# Substitutions in a nanobody designed against a polyketide cyclase

The target is a polyketide cyclase from the Terrabacteria group, possibly a single domain of the full protein. The site spans helices, strands and proline-rich loops, with aromatic and aliphatic side chains alongside several charged ones.

Target sequence: MQLANVHERTFHATPDQIGALLADLDAIWPAHITPAPRPQGGLLDAPPMLWQEFVRPGAARAFRVVAPPGIRGEHWFEVWRVEGGAVLRHTIAGEASGEYETIWRERIEPVHDRVLEALFDNLGSLLELH

Starting nanobody (VHH): QVQLVESGGGLVQPGGSLRLSCAASGFTSDSYIIAWFRQAPGKEREGVSWLITLTGITTYVDSVKDRFTISRHNANNTVYLQMNMLKPEDTAIYYCAAVDLDLIFFAGEEGFYWGQGTQVTVSS

Predicted starting complex, target first:
Amino acid sequence: MQLANVHERTFHATPDQIGALLADLDAIWPAHITPAPRPQGGLLDAPPMLWQEFVRPGAARAFRVVAPPGIRGEHWFEVWRVEGGAVLRHTIAGEASGEYETIWRERIEPVHDRVLEALFDNLGSLLELH
Amino acid sequence: QVQLVESGGGLVQPGGSLRLSCAASGFTSDSYIIAWFRQAPGKEREGVSWLITLTGITTYVDSVKDRFTISRHNANNTVYLQMNMLKPEDTAIYYCAAVDLDLIFFAGEEGFYWGQGTQVTVSS
């Protein structure tokens, strides 16, 4: 199963202003929908095991998901100027197989859609303060 | 806070069996992936097996498929790794880990919870 998920929103802001907020996803995290419990590093610093950030040409930020077996992909933010503002897009492109096809449709994608749209709402609110 | 404690490691002969335990506490939901990772001497840490707490769905890497079984005992919130037909190449420190399933496309390395590990040695 090919994974494809795209969310896009226009903001009355510059690409640089949006990019600055994307640099710290914790600052725009929608804690009212889901807490983001992030354990601090300890004696066993975790290497990137599910995903890692990488450089994707044309992307503001890009991430790769490689585990568990049966679901993998890339997801990235793009920001570009338009008349009167800028567009922010988030894309997931990947692959799910076996039981992960059902998990994607019934659990991962619906939650992702809610969390991502709420993250865009928080980003928009912060842009209005400036 | 989420805490994970591994136990059950030891020395075993090739062809033998061990059962690892991961005692988990501090979870606020059933939306986690619980995983076993291993790190052999001089090698990078690698995933071995995954369990989705909500559905009970399990996944394995090919090298351990049909030899290892991940399971969960709901009454005491413990995840097990039953390891059968052990080989010398299974020698490693085994770690239990957890990540939020719903955030797999947002979770970074800091979104994982890790145990301290348990040593498994397979030799004559």

Numbering is sequential along each chain and follows no antibody scheme. All structures and binding effects are computed estimates that await experimental confirmation. Each mutant is built on, and compared with, the best design so far, called the parent sequence. Substitutions are always in the binder.

## Leu103 to Asp

Leu103, in CDR3, rests against target Trp29. Should the binder carry Asp here, its affinity is predicted to fall. No reliable pose emerges, plausibly because a carboxylate is costly to bury against an indole ring. Leu103 stays.

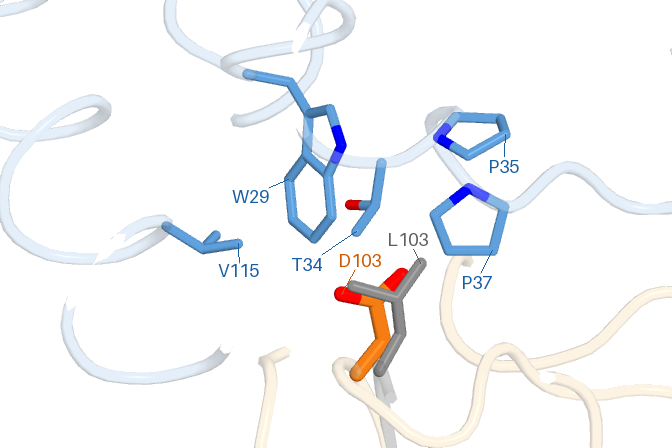
Leu103 to Asp near target Trp29 and Val115, with old side chains gray, new ones orange and target residues blue. In every panel, a dashed line is a polar contact in that particular model; a bond that most other predictions lack is treated as absent in the text.

## Asp102 to Gly and Phe106 to Asn

In CDR3, Asp102 forms a salt bridge with target Arg107 and touches Val111, while Phe106 contacts target Trp29, His112, Val115 and Leu116. The computed effect of the pair is negative for binding. The mutant cannot be placed with confidence and is dropped. Losing either the charge pair or the nonpolar surface could be responsible.

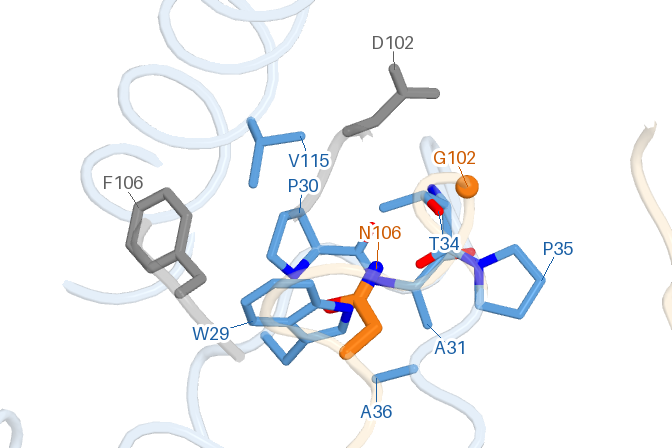
Phe106 to Asn and Asp102 to Gly, overlaid on the earlier pose near target Trp29, Thr34 and Val115.

## Phe106 to Leu and Gly111 to Pro

Phe106 occupies the patch around target Trp29, and Gly111, also in CDR3, only grazes target Pro39. The predicted affinity of this mutant, set against the parent sequence, comes out ahead. Leu106 retains target Trp29, Val115 and Leu116, Pro111 brushes target Arg38, Pro39 and Trp51, and binder Tyr113 leaves Pro39. Leucine may fit better or proline may stiffen the loop; their contributions are not separated. Both enter the parent sequence.

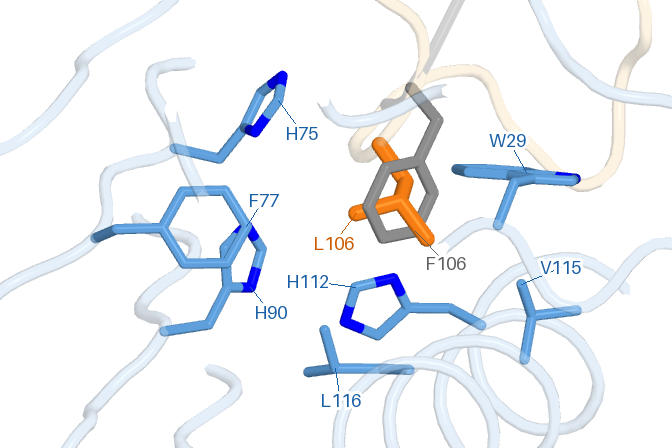
Phe106 to Leu among target Trp29, His112, Val115 and Leu116.

## Asp102 to Gly and Phe105 to Gln

Asp102 pairs with target Arg107. Phe105, in CDR3, fills a pocket of target Leu3, Val65, Ile71, Arg72, Gly73, His75, Ile92 and Trp104, and its backbone hydrogen-bonds to His75. Incorporating both substitutions is expected to reduce affinity sharply. No dependable pose remains, perhaps because the salt bridge and the pocket's nonpolar filling disappear together. Neither is kept.

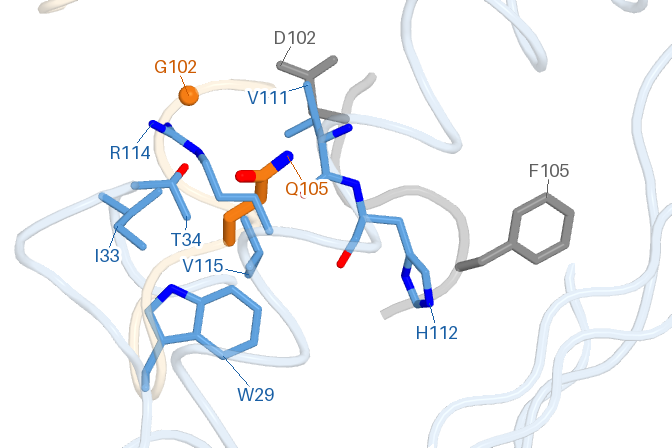
Phe105 to Gln and Asp102 to Gly, overlaid on the earlier pose near target Trp29, Val111 and His112.

## Pro111 to Thr

Pro111 lies in light contact with target Arg38, Pro39 and Trp51. According to the prediction, the Thr mutant binds much like the parent sequence. Thr111 only skims target Pro37, suggesting a peripheral position where proline's rigidity is not essential. Pro111 remains.

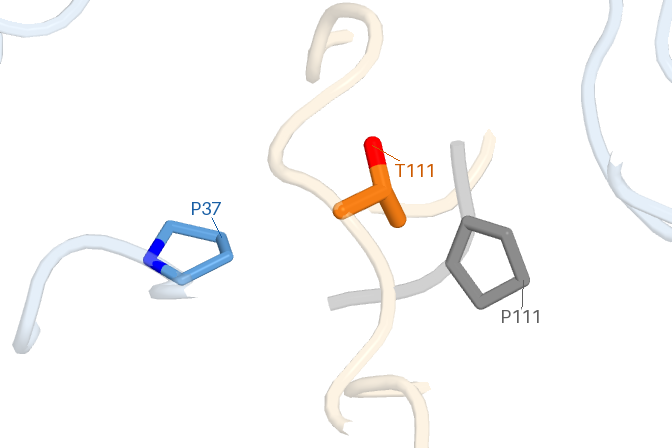
Pro111 to Thr beside target Pro37, with the old binder overlaid on the new pose.

## Phe105 to Met and Pro111 to Gln

Phe105 fills the pocket, and Pro111 sits at the interface edge. In the model, this pair appears unfavorable to binding. Met105 keeps the backbone bond to target His75 and touches Val65, Ile92, Trp104 and Ile108, while Gln111 meets target Pro37. Binder Val99 and Ile104 lose target Trp51, and binder Glu110 approaches the like charge of target Asp26. These shifts may explain the loss, which cannot be assigned to either substitution. Both are discarded.

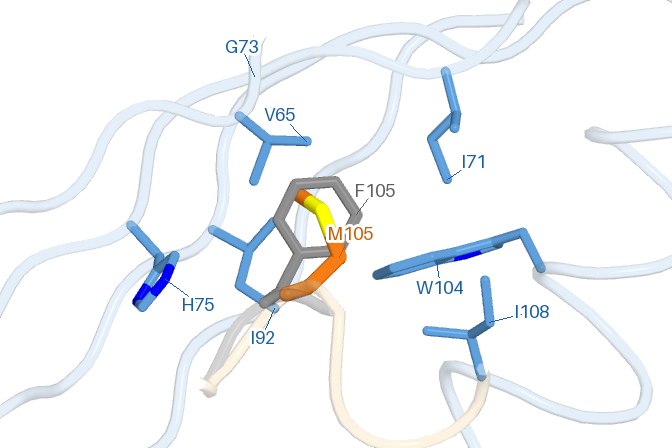
Phe105 to Met among target Val65, His75, Ile92 and Trp104.

## Phe105 to Lys and Ala107 to Leu

Phe105 sits in the pocket, and nearby Ala107 touches target Pro37 and Trp51. Should the binder carry Lys and Leu at these positions, its predicted affinity falls steeply. The model finds no convincing pose. A charge in the largely nonpolar pocket is a likely cause, although this mutant alone cannot clear the leucine. The parent sequence stands.

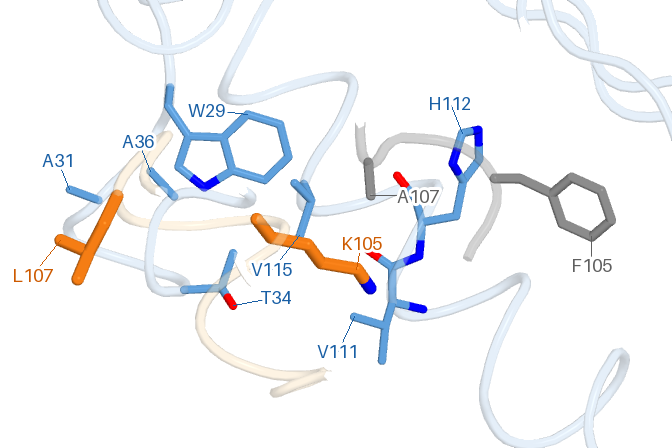
Phe105 to Lys and Ala107 to Leu, overlaid on the earlier pose near target Trp29, Val111 and His112.

## Ile52 to Phe and Leu54 to Arg

In CDR2, Ile52 contacts target Tyr100 and Leu54 grazes target Arg107. The computed outcome is strongly negative for binding. With no trustworthy pose, the cause is uncertain: Phe52 may be too bulky, or Arg54 may be repelled by target Arg107. Neither is retained.

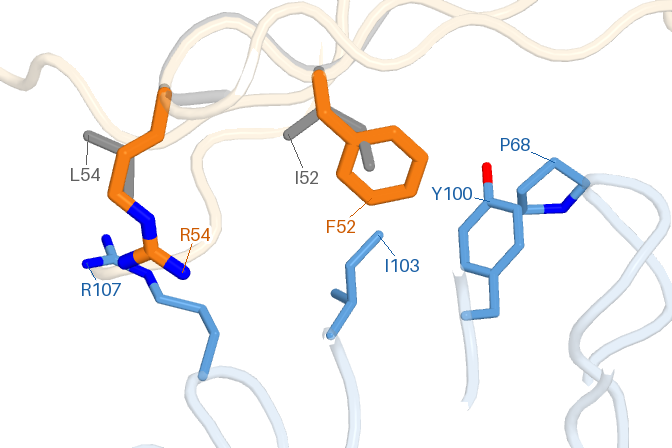
Ile52 to Phe and Leu54 to Arg, overlaid on the earlier pose near target Pro68, Tyr100 and Arg107.

## Thr59 to Leu and Tyr113 to Pro

Thr59, in CDR2, touches target Pro69, whereas Tyr113, in CDR3, has no stable partner. The modelled affinity of this mutant comes out behind that of the parent sequence. Leu59 contacts target Pro68 instead, Pro113 also lacks a partner, and binder Ile104 loses target Trp51. Proline may distort the base of CDR3, but the contacts give no clear explanation. The pair is set aside.

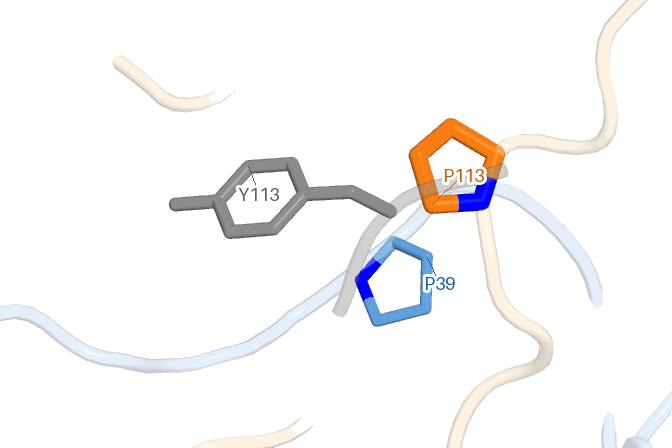
Tyr113 to Pro near target Pro39, with the old binder overlaid on the new pose.

## Glu110 to Trp

Glu110, in CDR3, lies against target Pro39 and Met49. Incorporating Trp is predicted to leave affinity essentially unaltered. The indole reaches target Leu25, Trp29 and Pro37, so it may simply trade one patch for another. Glu110 stays.

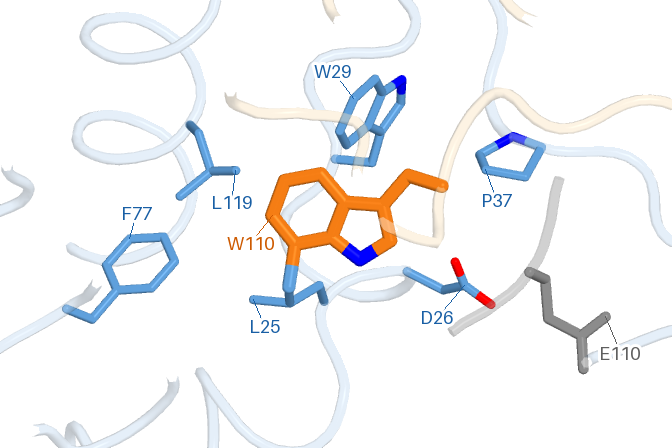
Glu110 to Trp near target Leu25, Trp29 and Pro37, with the old binder overlaid on the new pose.

## Ala107 to Leu

Ala107 contacts target Pro37 and Trp51. According to the prediction, the Leu mutant binds about as well as the parent sequence. Leu107 touches target Trp29 instead and is not adopted. Its tolerance here points to Lys105 as the main liability in the earlier pairing.

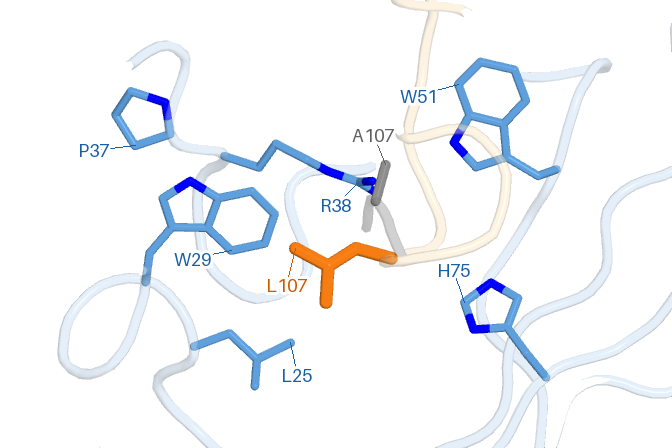
Ala107 to Leu near target Trp29, Pro37 and Trp51.

## Tyr113 to Gln

Tyr113 makes no persistent target contact. In the model, Gln here seems inconsequential for binding. It hydrogen-bonds to the backbone of target Arg38 and touches Pro39. Among other shifts, binder Ile104 loses target Trp51 and binder Glu109 nears target Asp26, possibly offsetting the new bond. The substitution is not kept.

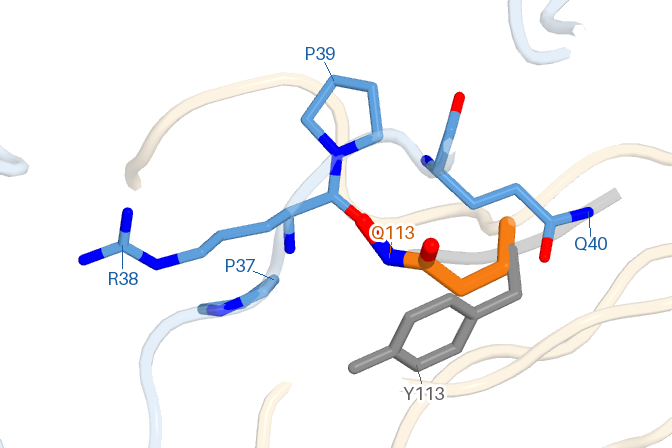
Tyr113 to Gln beside target Arg38 and Pro39.

## Tyr113 to Phe

This substitution removes the hydroxyl from the same unengaged tyrosine. Should the binder carry Phe113, its affinity is expected to hold steady. The ring meets target Pro37 and Arg38, but contacts with this loop apparently add little. Tyr113 remains.

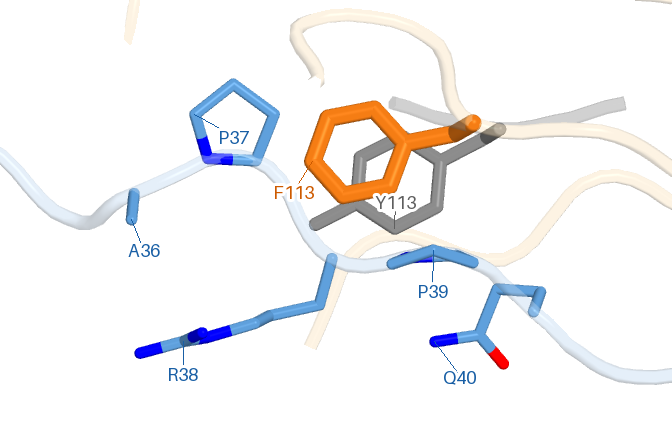
Tyr113 to Phe beside target Pro37 and Arg38.

## Ile52 to Val and Glu110 to Leu

Ile52 touches target Tyr100, and Glu110 touches target Pro39 and Met49. The computed outcome, relative to the parent sequence, is positive for binding. Val52 contacts target Pro68, and Leu110 contacts target Leu25 and Trp29. Binder Trp50 gains target Met49 and binder Gly108 forms a backbone hydrogen bond to target Trp51, while binder Ile57 and Ile104 lose target Glu99 and Trp51, respectively. Since Trp110 reaches the same patch without benefit, nonpolar contact there is probably not the whole explanation. Both substitutions are carried forward.

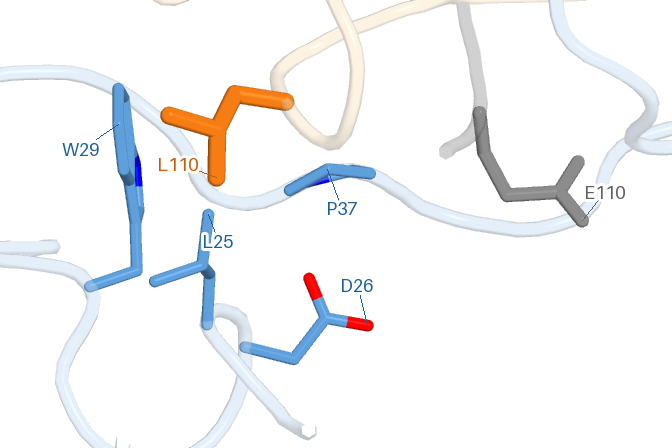
Glu110 to Leu near target Leu25 and Trp29, with the old binder overlaid on the new pose.

## Asp102 to Glu and Gly108 to Asn

Asp102 pairs with target Arg107 and touches Val111; Gly108, in CDR3, bonds through its backbone to target Trp51. The predicted affinity of the mutant comes out even with the parent sequence. Glu102 preserves the salt bridge, suggesting that either acid serves. Asn108 keeps the backbone bond, touches target Phe63 and hydrogen-bonds to His75, while binder Leu54 loses target Arg107. Neither substitution is adopted.

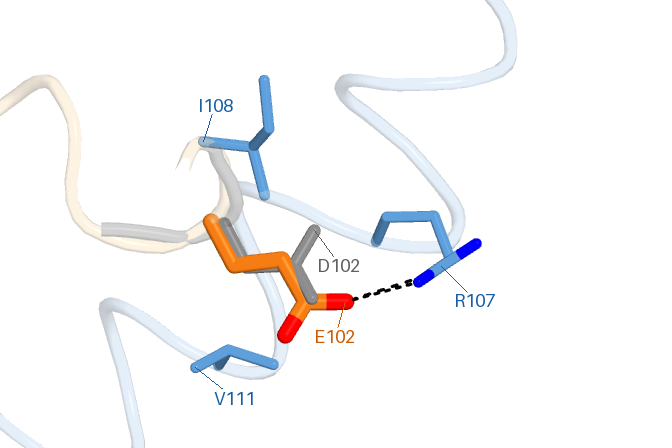
Asp102 to Glu beside target Arg107, Ile108 and Val111.

## Ile57 to Tyr

Ile57, in CDR2, rests on target Pro69. Incorporating Tyr is predicted to boost affinity. Tyr57 keeps the same partner, and aromatic rings often stack well on proline. The gain may also be indirect: binder Trp50, Ala107 and Glu109 pick up target Pro68, Trp51 and Phe77, respectively, and Glu109 moves away from the like charge of target Glu53. Binder Leu106 loses target Val115, and the Gly108 backbone bond disappears. Tyr57 joins the parent sequence.

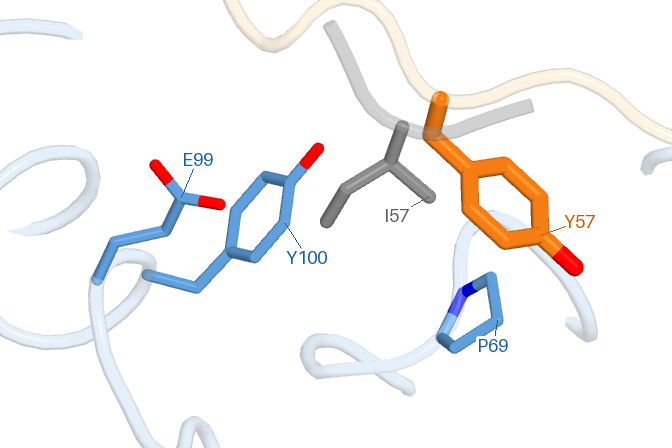
Ile57 to Tyr near target Pro69, Glu99 and Tyr100.

## Phe105 to Met

Phe105 still fills the pocket between target Val65, Ile92 and Trp104. According to the prediction, the Met mutant binds comparably to the parent sequence. Met105 contacts target Val65, Ile71 and Ile92 and keeps the backbone bond to His75. Binder Glu109 and Gln116 gain hydrogen bonds to target His90 and the Gln40 backbone, respectively. A flexible nonpolar side chain thus seems acceptable, and the earlier loss with Met105 may reflect Gln111 or the different parent. Phe105 is retained.

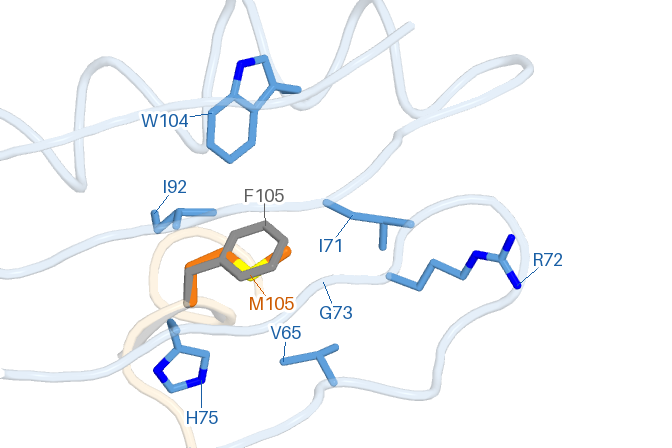
Phe105 to Met among target Val65, Ile71, His75 and Ile92.

## Phe105 to Gln

The same pocket-filling Phe105 is replaced, with Asp102 left in place. In the model, Gln appears strongly unfavorable to binding. The binder adopts a different pose, with Gln105 outside the pocket against target Trp29 and Val115. Glutamine resembles methionine in size, so its polarity is the likely problem. Phe105 stays.

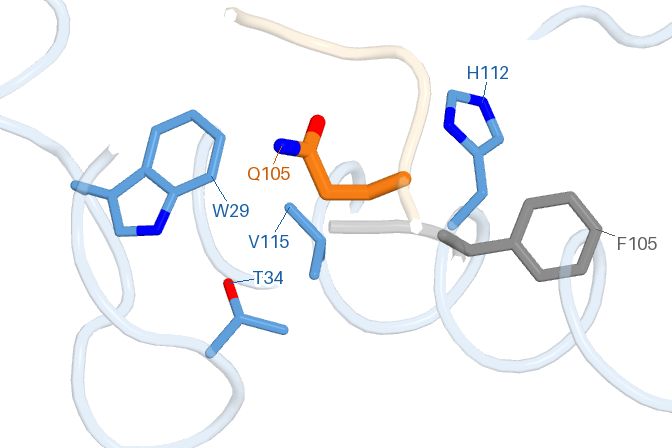
Phe105 to Gln near target Trp29 and Val115, with the old binder overlaid on the new pose.

## The resulting design and the target's preferences

The best design carries Ile52 to Val, Ile57 to Tyr, Phe106 to Leu, Glu110 to Leu and Gly111 to Pro. It is predicted to bind far better than the starting nanobody, with a confidently modelled interface.

Final sequence: QVQLVESGGGLVQPGGSLRLSCAASGFTSDSYIIAWFRQAPGKEREGVSWLVTLTGYTTYVDSVKDRFTISRHNANNTVYLQMNMLKPEDTAIYYCAAVDLDLIFLAGELPFYWGQGTQVTVSS

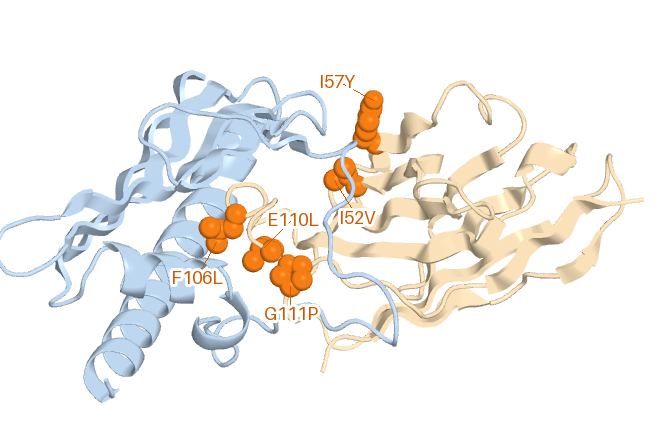
The final complex, with the target pale blue, the binder pale orange and side chains that differ from the start as orange spheres.

The predictions favor a largely nonpolar CDR3. Binder position 105 needs a sizeable hydrophobic side chain, Phe or in the later parent Met, in the pocket formed by target Val65, Ile71, Ile92 and Trp104, with its backbone bonded to His75. Leucines at binder positions 103, 106 and 110 suit the surface around target Trp29. An acid at binder position 102 complements target Arg107, although its removal is never tested alone.

In CDR2, the predictions favor Tyr57 against target Pro69 and, together with Leu110, the compact Val52 against target Pro68. Binder positions 107, 111 and 113 tolerate several replacements without predicted gain. They disfavor Asp103, Gln105 and probably Lys105, and the combinations Gly102 with Asn106, Phe52 with Arg54, Leu59 with Pro113, and Met105 with Gln111.